Researcher: The target is a bacterial protein, ATPase P, or possibly a single domain of it.

Its sequence is: MIEIDIPGQHAYRFKHLVLDLNGTVSLDGNILEGVPERIELLRSLVDIIIVTADTRGRAQHVGQSLRVKIHKIGPGDEQIQKLELVRQLGRNSTVSIGNGSNDASMLKESMLGICVLGPEGTSSEAMANCDLATPGINAALDLLIKPERLIATLRK

The starting design is a 93-residue minibinder: HVDLPALSASRRRAFLQDLARRGDFDRFFYYLRENPAYQGEPIVNLYVVYEESDAGMREAIRQALRRNYRLARSEAERAYIALLLRVAFGEDQ

The two are predicted to dock like this:
Amino acid sequence: MIEIDIPGQHAYRFKHLVLDLNGTVSLDGNILEGVPERIELLRSLVDIIIVTADTRGRAQHVGQSLRVKIHKIGPGDEQIQKLELVRQLGRNSTVSIGNGSNDASMLKESMLGICVLGPEGTSSEAMANCDLATPGINAALDLLIKPERLIATLRK
Amino acid sequence: HVDLPALSASRRRAFLQDLARRGDFDRFFYYLRENPAYQGEPIVNLYVVYEESDAGMREAIRQALRRNYRLARSEAERAYIALLLRVAFGEDQ
């Protein structure tokens, strides 16, 4: 569990970290540098799930390499399927990270939604539906490793 | 004696980081062992102190990790210590 007490706001109690794969954790099918180490640390605190349509066929390899669960979404509306995962896990205990329009509903539903300004860019819809944005995936993961940075950003 | 679960999350992090910054690893690992529900939390906080530390403190952290790996009372404790030895120092156990 990651516990974060923000002055003037309610406390966060995260049990689940939901990550988009392409454009968030990976670029062109490759896990971005610095991600494996941060995931290893964060696995000691929360359950980590990568949610993906797996359009590149890389999901099983990524799940084995990072030792995290893969939630593969099927045909149909990706936004709704990602949203339904967050609801199944419990929105109040979930932090999600993404960059694309298909992440927007997941980011909004999660107790904390982080939008990544990464190497594939970021959709305006994702930015409109997140609680904060970071300049890449490692900065987002570092907010969870070093929660004092997150407290400073979100306090009112 | 501090009741770690009774502290707020911010106070737990500050307390654990303060023990590590002072080099009080005997008390640091005592609280890790006495609070099995939070064992990942102390290890992540020790990583935070490692990142900000000079070479002397980093070496002290490495030696404390190696000693407590040998003294670990559970596979979970051993796995958390091994994690930090690998991530911070490139050491496989």

Where does it sit on the target?

Modeller: The site centres on the target's hydrophobic Leu41, Leu45 and Ile145, all in helices. Around them lie Glu3 and Asp5 on a strand, Glu40 and Glu148 in helices, and Lys146 in a loop. All structures and effects on binding here come from a prediction model, not from laboratory measurement.

Researcher: What happens when the binder's glutamate 41 goes to tyrosine, together with valine 87 to glutamine?

Modeller: That is a large predicted loss. Binder Glu41 starts near the like-charged target Glu3, while Val87 rests against target Glu40 and Leu41. The mutant cannot be placed reliably, so its contacts are unknown. A polar glutamine may suit the leucine poorly, but either mutation could be responsible. Neither is kept.

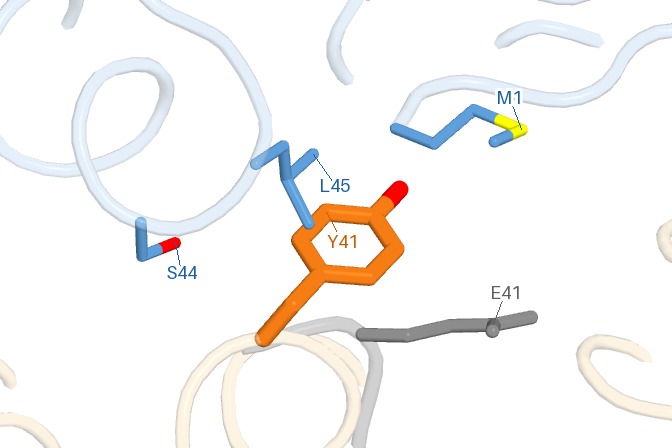
Glutamate 41 to tyrosine, overlaid on the starting pose, with the old side chain gray, the new one orange and target Met1, Ser44 and Leu45 blue. These views use one predicted model apiece and draw its polar contacts as dashes; the text counts only contacts that most of the models share.

Researcher: And serine 8 to tyrosine with leucine 83 to tyrosine?

Modeller: This mutant ranks far worse than the start. Binder Ser8, in a loop, only grazes target Asp5, and Leu83 lies against target Glu40 and Leu41. No dependable arrangement emerges with the two tyrosines. One or both rings may be too bulky, though the pair doesn't tell us which.

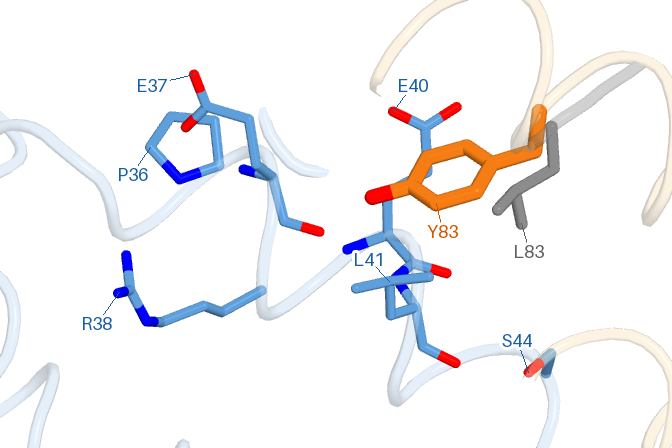
Leucine 83 to tyrosine, overlaid on the starting pose near target Glu37, Glu40, Leu41 and Ser44.

Researcher: What about leucine 83 to methionine alone?

Modeller: The modelled interface improves, and this becomes the best design so far. Met83 meets the same target residues, Glu40 and Leu41, while binder Val44 loses its contact with target Ile145. The contacts therefore don't explain the gain. Perhaps a flexible, unbranched hydrophobic chain fits this surface more comfortably.

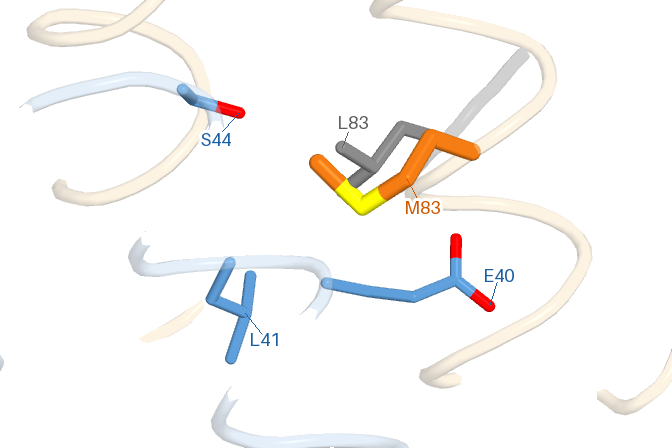
Leucine 83 to methionine, beside target Glu40, Leu41 and Ser44.

Researcher: With Met83 in place, how does serine 8 to leucine fare?

Modeller: It is computed to be strongly unfavorable. Serine has only a glancing contact with target Asp5, yet with leucine the binder's placement becomes uncertain. The loop may need a small or polar residue, possibly to position the neighbouring binder Ala9 for its backbone hydrogen bond to Asp5. That would also fit the earlier mutant containing Tyr8.

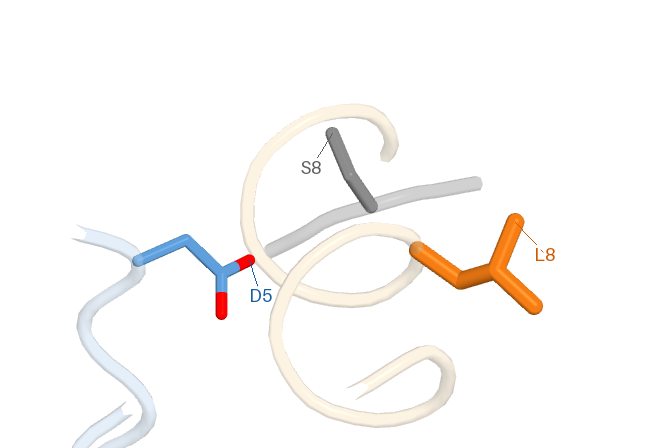
Serine 8 to leucine, superimposed on the earlier pose beside target Asp5.

Researcher: What comes of valine 44 to phenylalanine plus tyrosine 47 to leucine?

Modeller: The modelled interface deteriorates sharply. Binder Val44 and Tyr47, both in helix 3, cover target Leu45 and Leu41 respectively, and the mutant has no trustworthy pose. Both replacements are hydrophobic, which suggests that shape matters here too, though their effects cannot be separated.

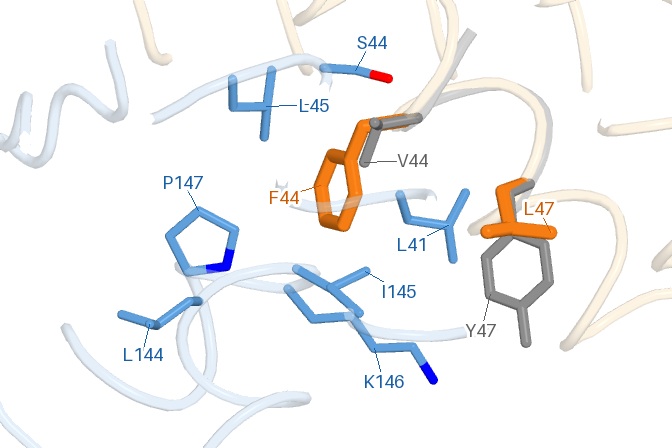
Valine 44 to phenylalanine and tyrosine 47 to leucine, overlaid on the earlier pose near target Leu41, Leu45 and Ile145.

Researcher: How about glutamate 41 to methionine with glutamate 51 to tryptophan?

Modeller: The pair ranks far worse. In the best design so far, binder Glu41 just brushes target Leu45, and Glu51 forms a salt bridge with target Lys146. The mutant's contacts are unresolved, but tryptophan cannot supply that negative charge. Losing the bridge is a plausible cause, although Met41 may contribute.

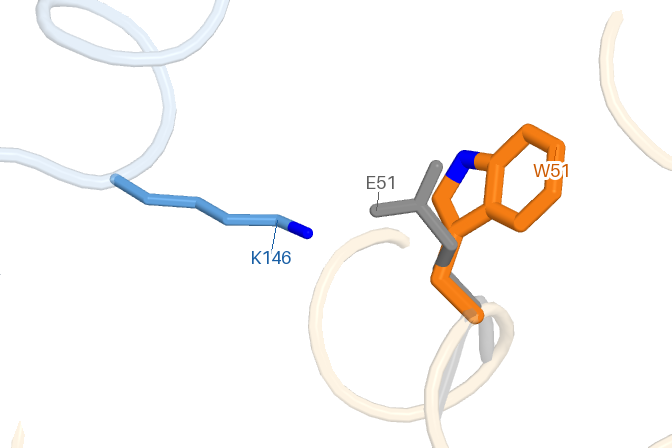
Glutamate 51 to tryptophan, superimposed on the earlier pose beside target Lys146.

Researcher: What does tyrosine 80 to histidine do?

Modeller: It gives a predicted gain, so His80 is carried forward with Met83. Tyr80, in binder helix 5, leans on target Ser44, whereas the smaller histidine hardly reaches it. Reduced contact is no explanation in itself. A smaller polar ring may simply be easier to accommodate beside the serine.

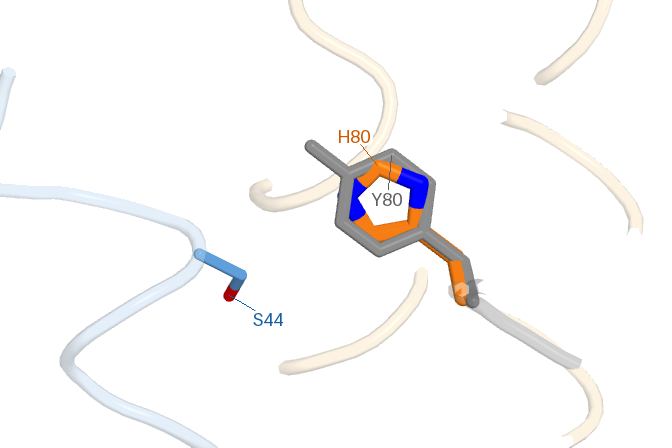
Tyrosine 80 to histidine, next to target Ser44.

Researcher: And valine 44 to arginine on that design?

Modeller: The predicted loss is large. Binder Val44 sits against target Leu45 and, in this design, Ile145 again. Arginine keeps both and also reaches target Pro147. I infer that putting a long, charged side chain in this hydrophobic patch costs more than the added contact returns. Valine stays.

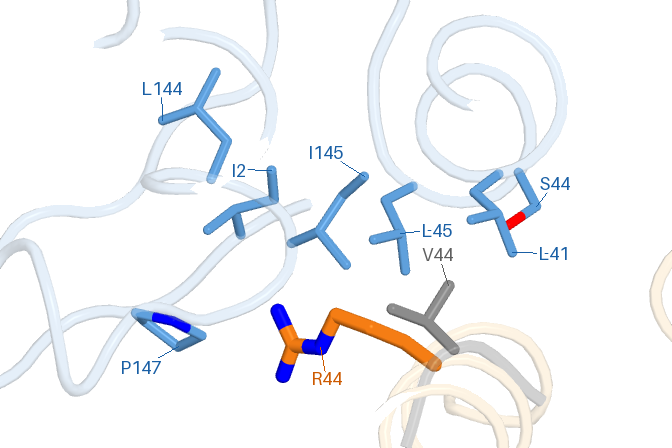
Valine 44 to arginine, among target residues including Leu45, Ile145 and Pro147.

Researcher: What about glutamate 41 to proline with asparagine 45 to serine?

Modeller: This mutant ranks better, and both mutations are kept. Binder Glu41 lies close to target Glu3, whereas Pro41 carries no charge and settles against target Leu45. Exchanging likely repulsion for nonpolar packing could account for the gain. Binder position 45 makes no consistent target contact as either asparagine or serine, but it could act indirectly, so proline cannot take sole credit.

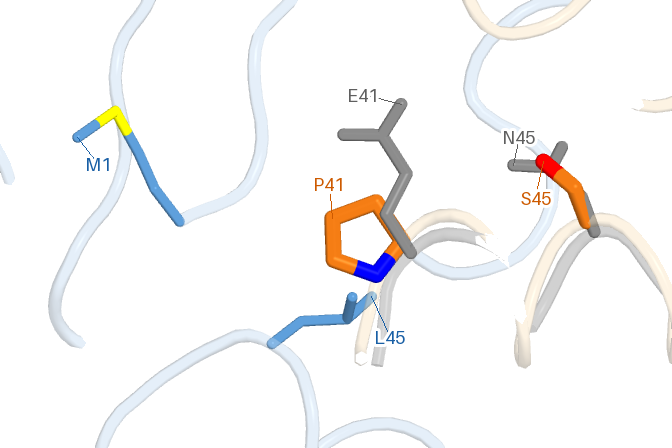
Glutamate 41 to proline and asparagine 45 to serine, with target Met1 and Leu45.

Researcher: How does tyrosine 47 to glutamate compare with that?

Modeller: It is computed to be highly unfavorable. Binder Tyr47 now spans target Leu41 and Ile145, and with glutamate the prediction finds no convincing placement. Replacing a broad ring with a carboxylate probably leaves those hydrophobic side chains without a suitable partner.

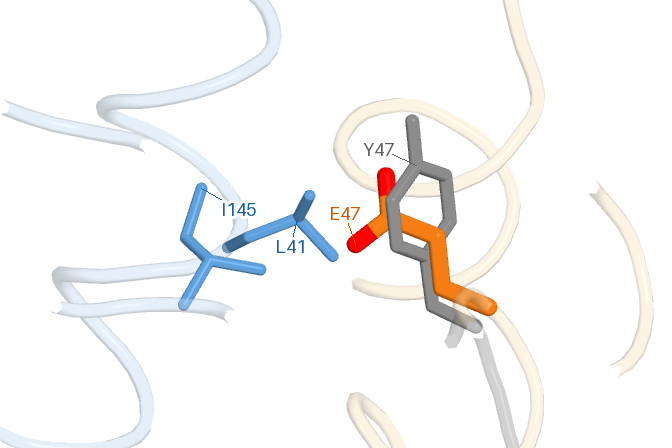
Tyrosine 47 to glutamate, overlaid on the earlier pose beside target Leu41 and Ile145.

Researcher: And proline 41 to tyrosine?

Modeller: The modelled interface deteriorates. Proline's packing against target Leu45 gives way to faint contacts with target Met1, Glu3 and Leu45. One compact fit seems preferable to several glancing ones. Since binder Ser45 is unchanged, this comparison does isolate position 41, and proline is retained.

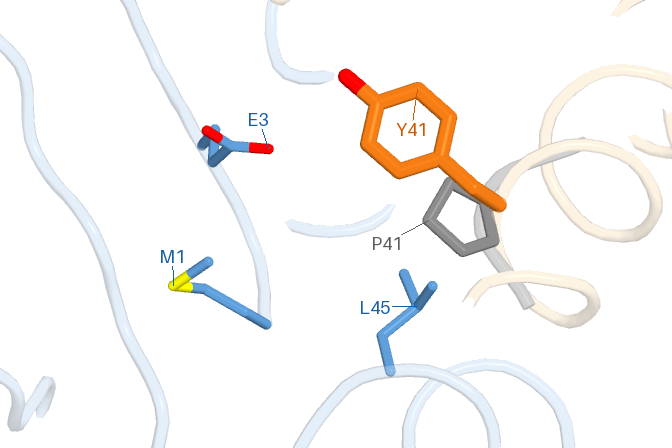
Proline 41 to tyrosine, near target Met1, Glu3 and Leu45.

Researcher: What is the effect of arginine 86 to lysine?

Modeller: The ranking is essentially unchanged, and arginine stays. Binder Arg86 forms a salt bridge with target Glu40 but also lies near the positive target Arg67. Lysine holds no stable contact with the target. Losing an attraction and a repulsion together may roughly cancel out.

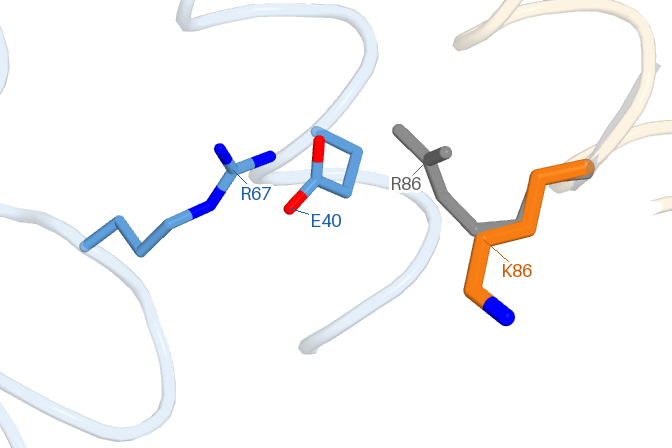
Arginine 86 to lysine, with target Glu40 and Arg67.

Researcher: How does tyrosine 47 to histidine fare?

Modeller: It ranks worse than the best design so far. Histidine keeps tyrosine's contact with target Leu41 but loses the one with Ile145. The predicted loss is milder than with glutamate, consistent with a smaller, more polar ring doing only part of tyrosine's job.

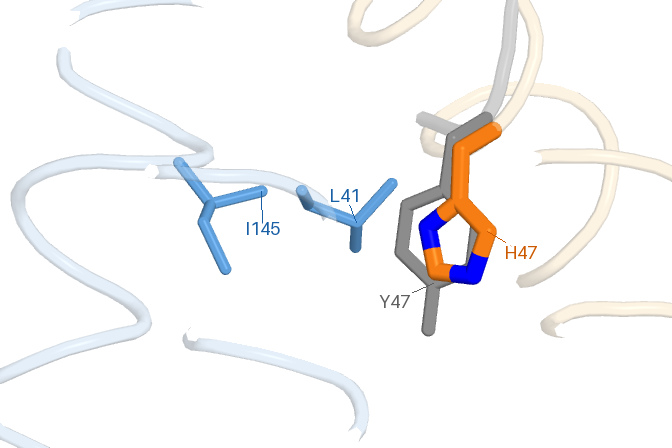
Tyrosine 47 to histidine, beside target Leu41 and Ile145.

Researcher: What does serine 8 to leucine do now that His80, Pro41 and Ser45 are present?

Modeller: It again brings a large predicted loss. Binder Ser8 still only skims target Asp5, and the leucine mutant again lacks a reliable pose. So slight a contact doesn't explain the result, but seeing it in two backgrounds suggests a local requirement of the loop.

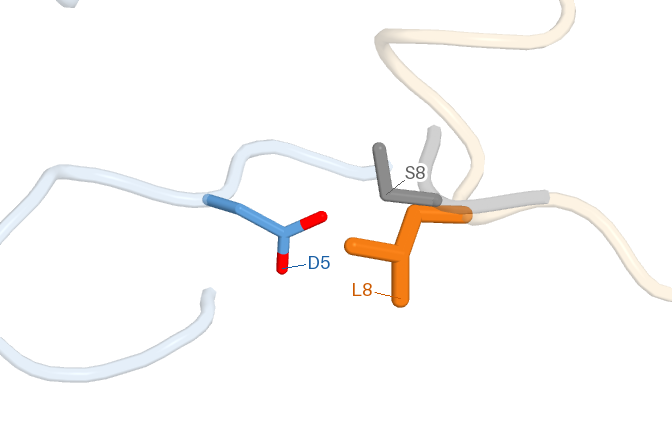
Serine 8 to leucine, laid over the earlier design's pose next to target Asp5.

Researcher: And valine 48 to tyrosine?

Modeller: That mutant ranks far worse and is dropped. Binder Val48 lightly touches target Ile145 and Lys146, while tyrosine lies more fully against Lys146 and no longer touches Ile145. These contacts don't readily account for so large a loss. The ring may be too big for this part of helix 3.

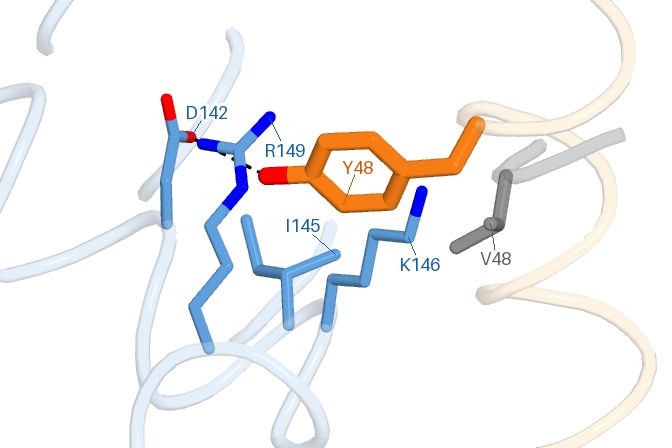
Valine 48 to tyrosine, near target Asp142, Ile145, Lys146 and Arg149.

Researcher: Which design is best overall?

Modeller: The one combining leucine 83 to methionine, tyrosine 80 to histidine, glutamate 41 to proline and asparagine 45 to serine. It ranks far better than the start, and its interface is predicted with confidence.

Its sequence is: HVDLPALSASRRRAFLQDLARRGDFDRFFYYLRENPAYQGPPIVSLYVVYEESDAGMREAIRQALRRNYRLARSEAERAHIAMLLRVAFGEDQ

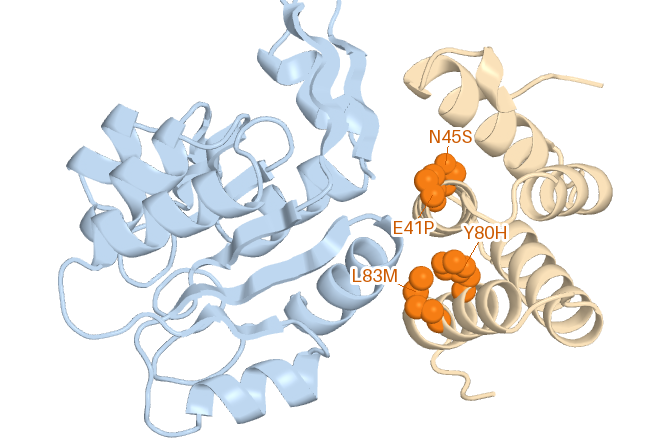
The final complex, with the target pale blue, the binder pale orange and the side chains that differ from the start as orange spheres.

Researcher: What does this target want from a binder?

Modeller: The predictions favor closely fitted cover for its hydrophobic patch. On binder helix 3, that means compact Pro41 against target Leu45, small Val44 against Leu45 and Ile145, and the broad ring of Tyr47 across Leu41 and Ile145. On helix 5, Met83 and Val87 cover target Glu40 and Leu41, with methionine preferred to leucine at 83 and histidine to tyrosine at 80.

Complementary charges surround that patch. Binder Arg12 pairs with target Glu3, Arg13 with Glu148 and Glu51 with Lys146, while binder Ala9 and Arg13 hydrogen-bond to the target's strand. None of these is mutated alone, so their individual worth is unknown. The bridge from binder Arg86 to target Glu40 appears dispensable.

The predictions favor keeping serine at binder position 8 and avoiding charge at 44 and 47, histidine at 47, and a bulky tyrosine at 41 or 48. At this site, a side chain's size and chemistry appear to matter more than how much of the target it reaches.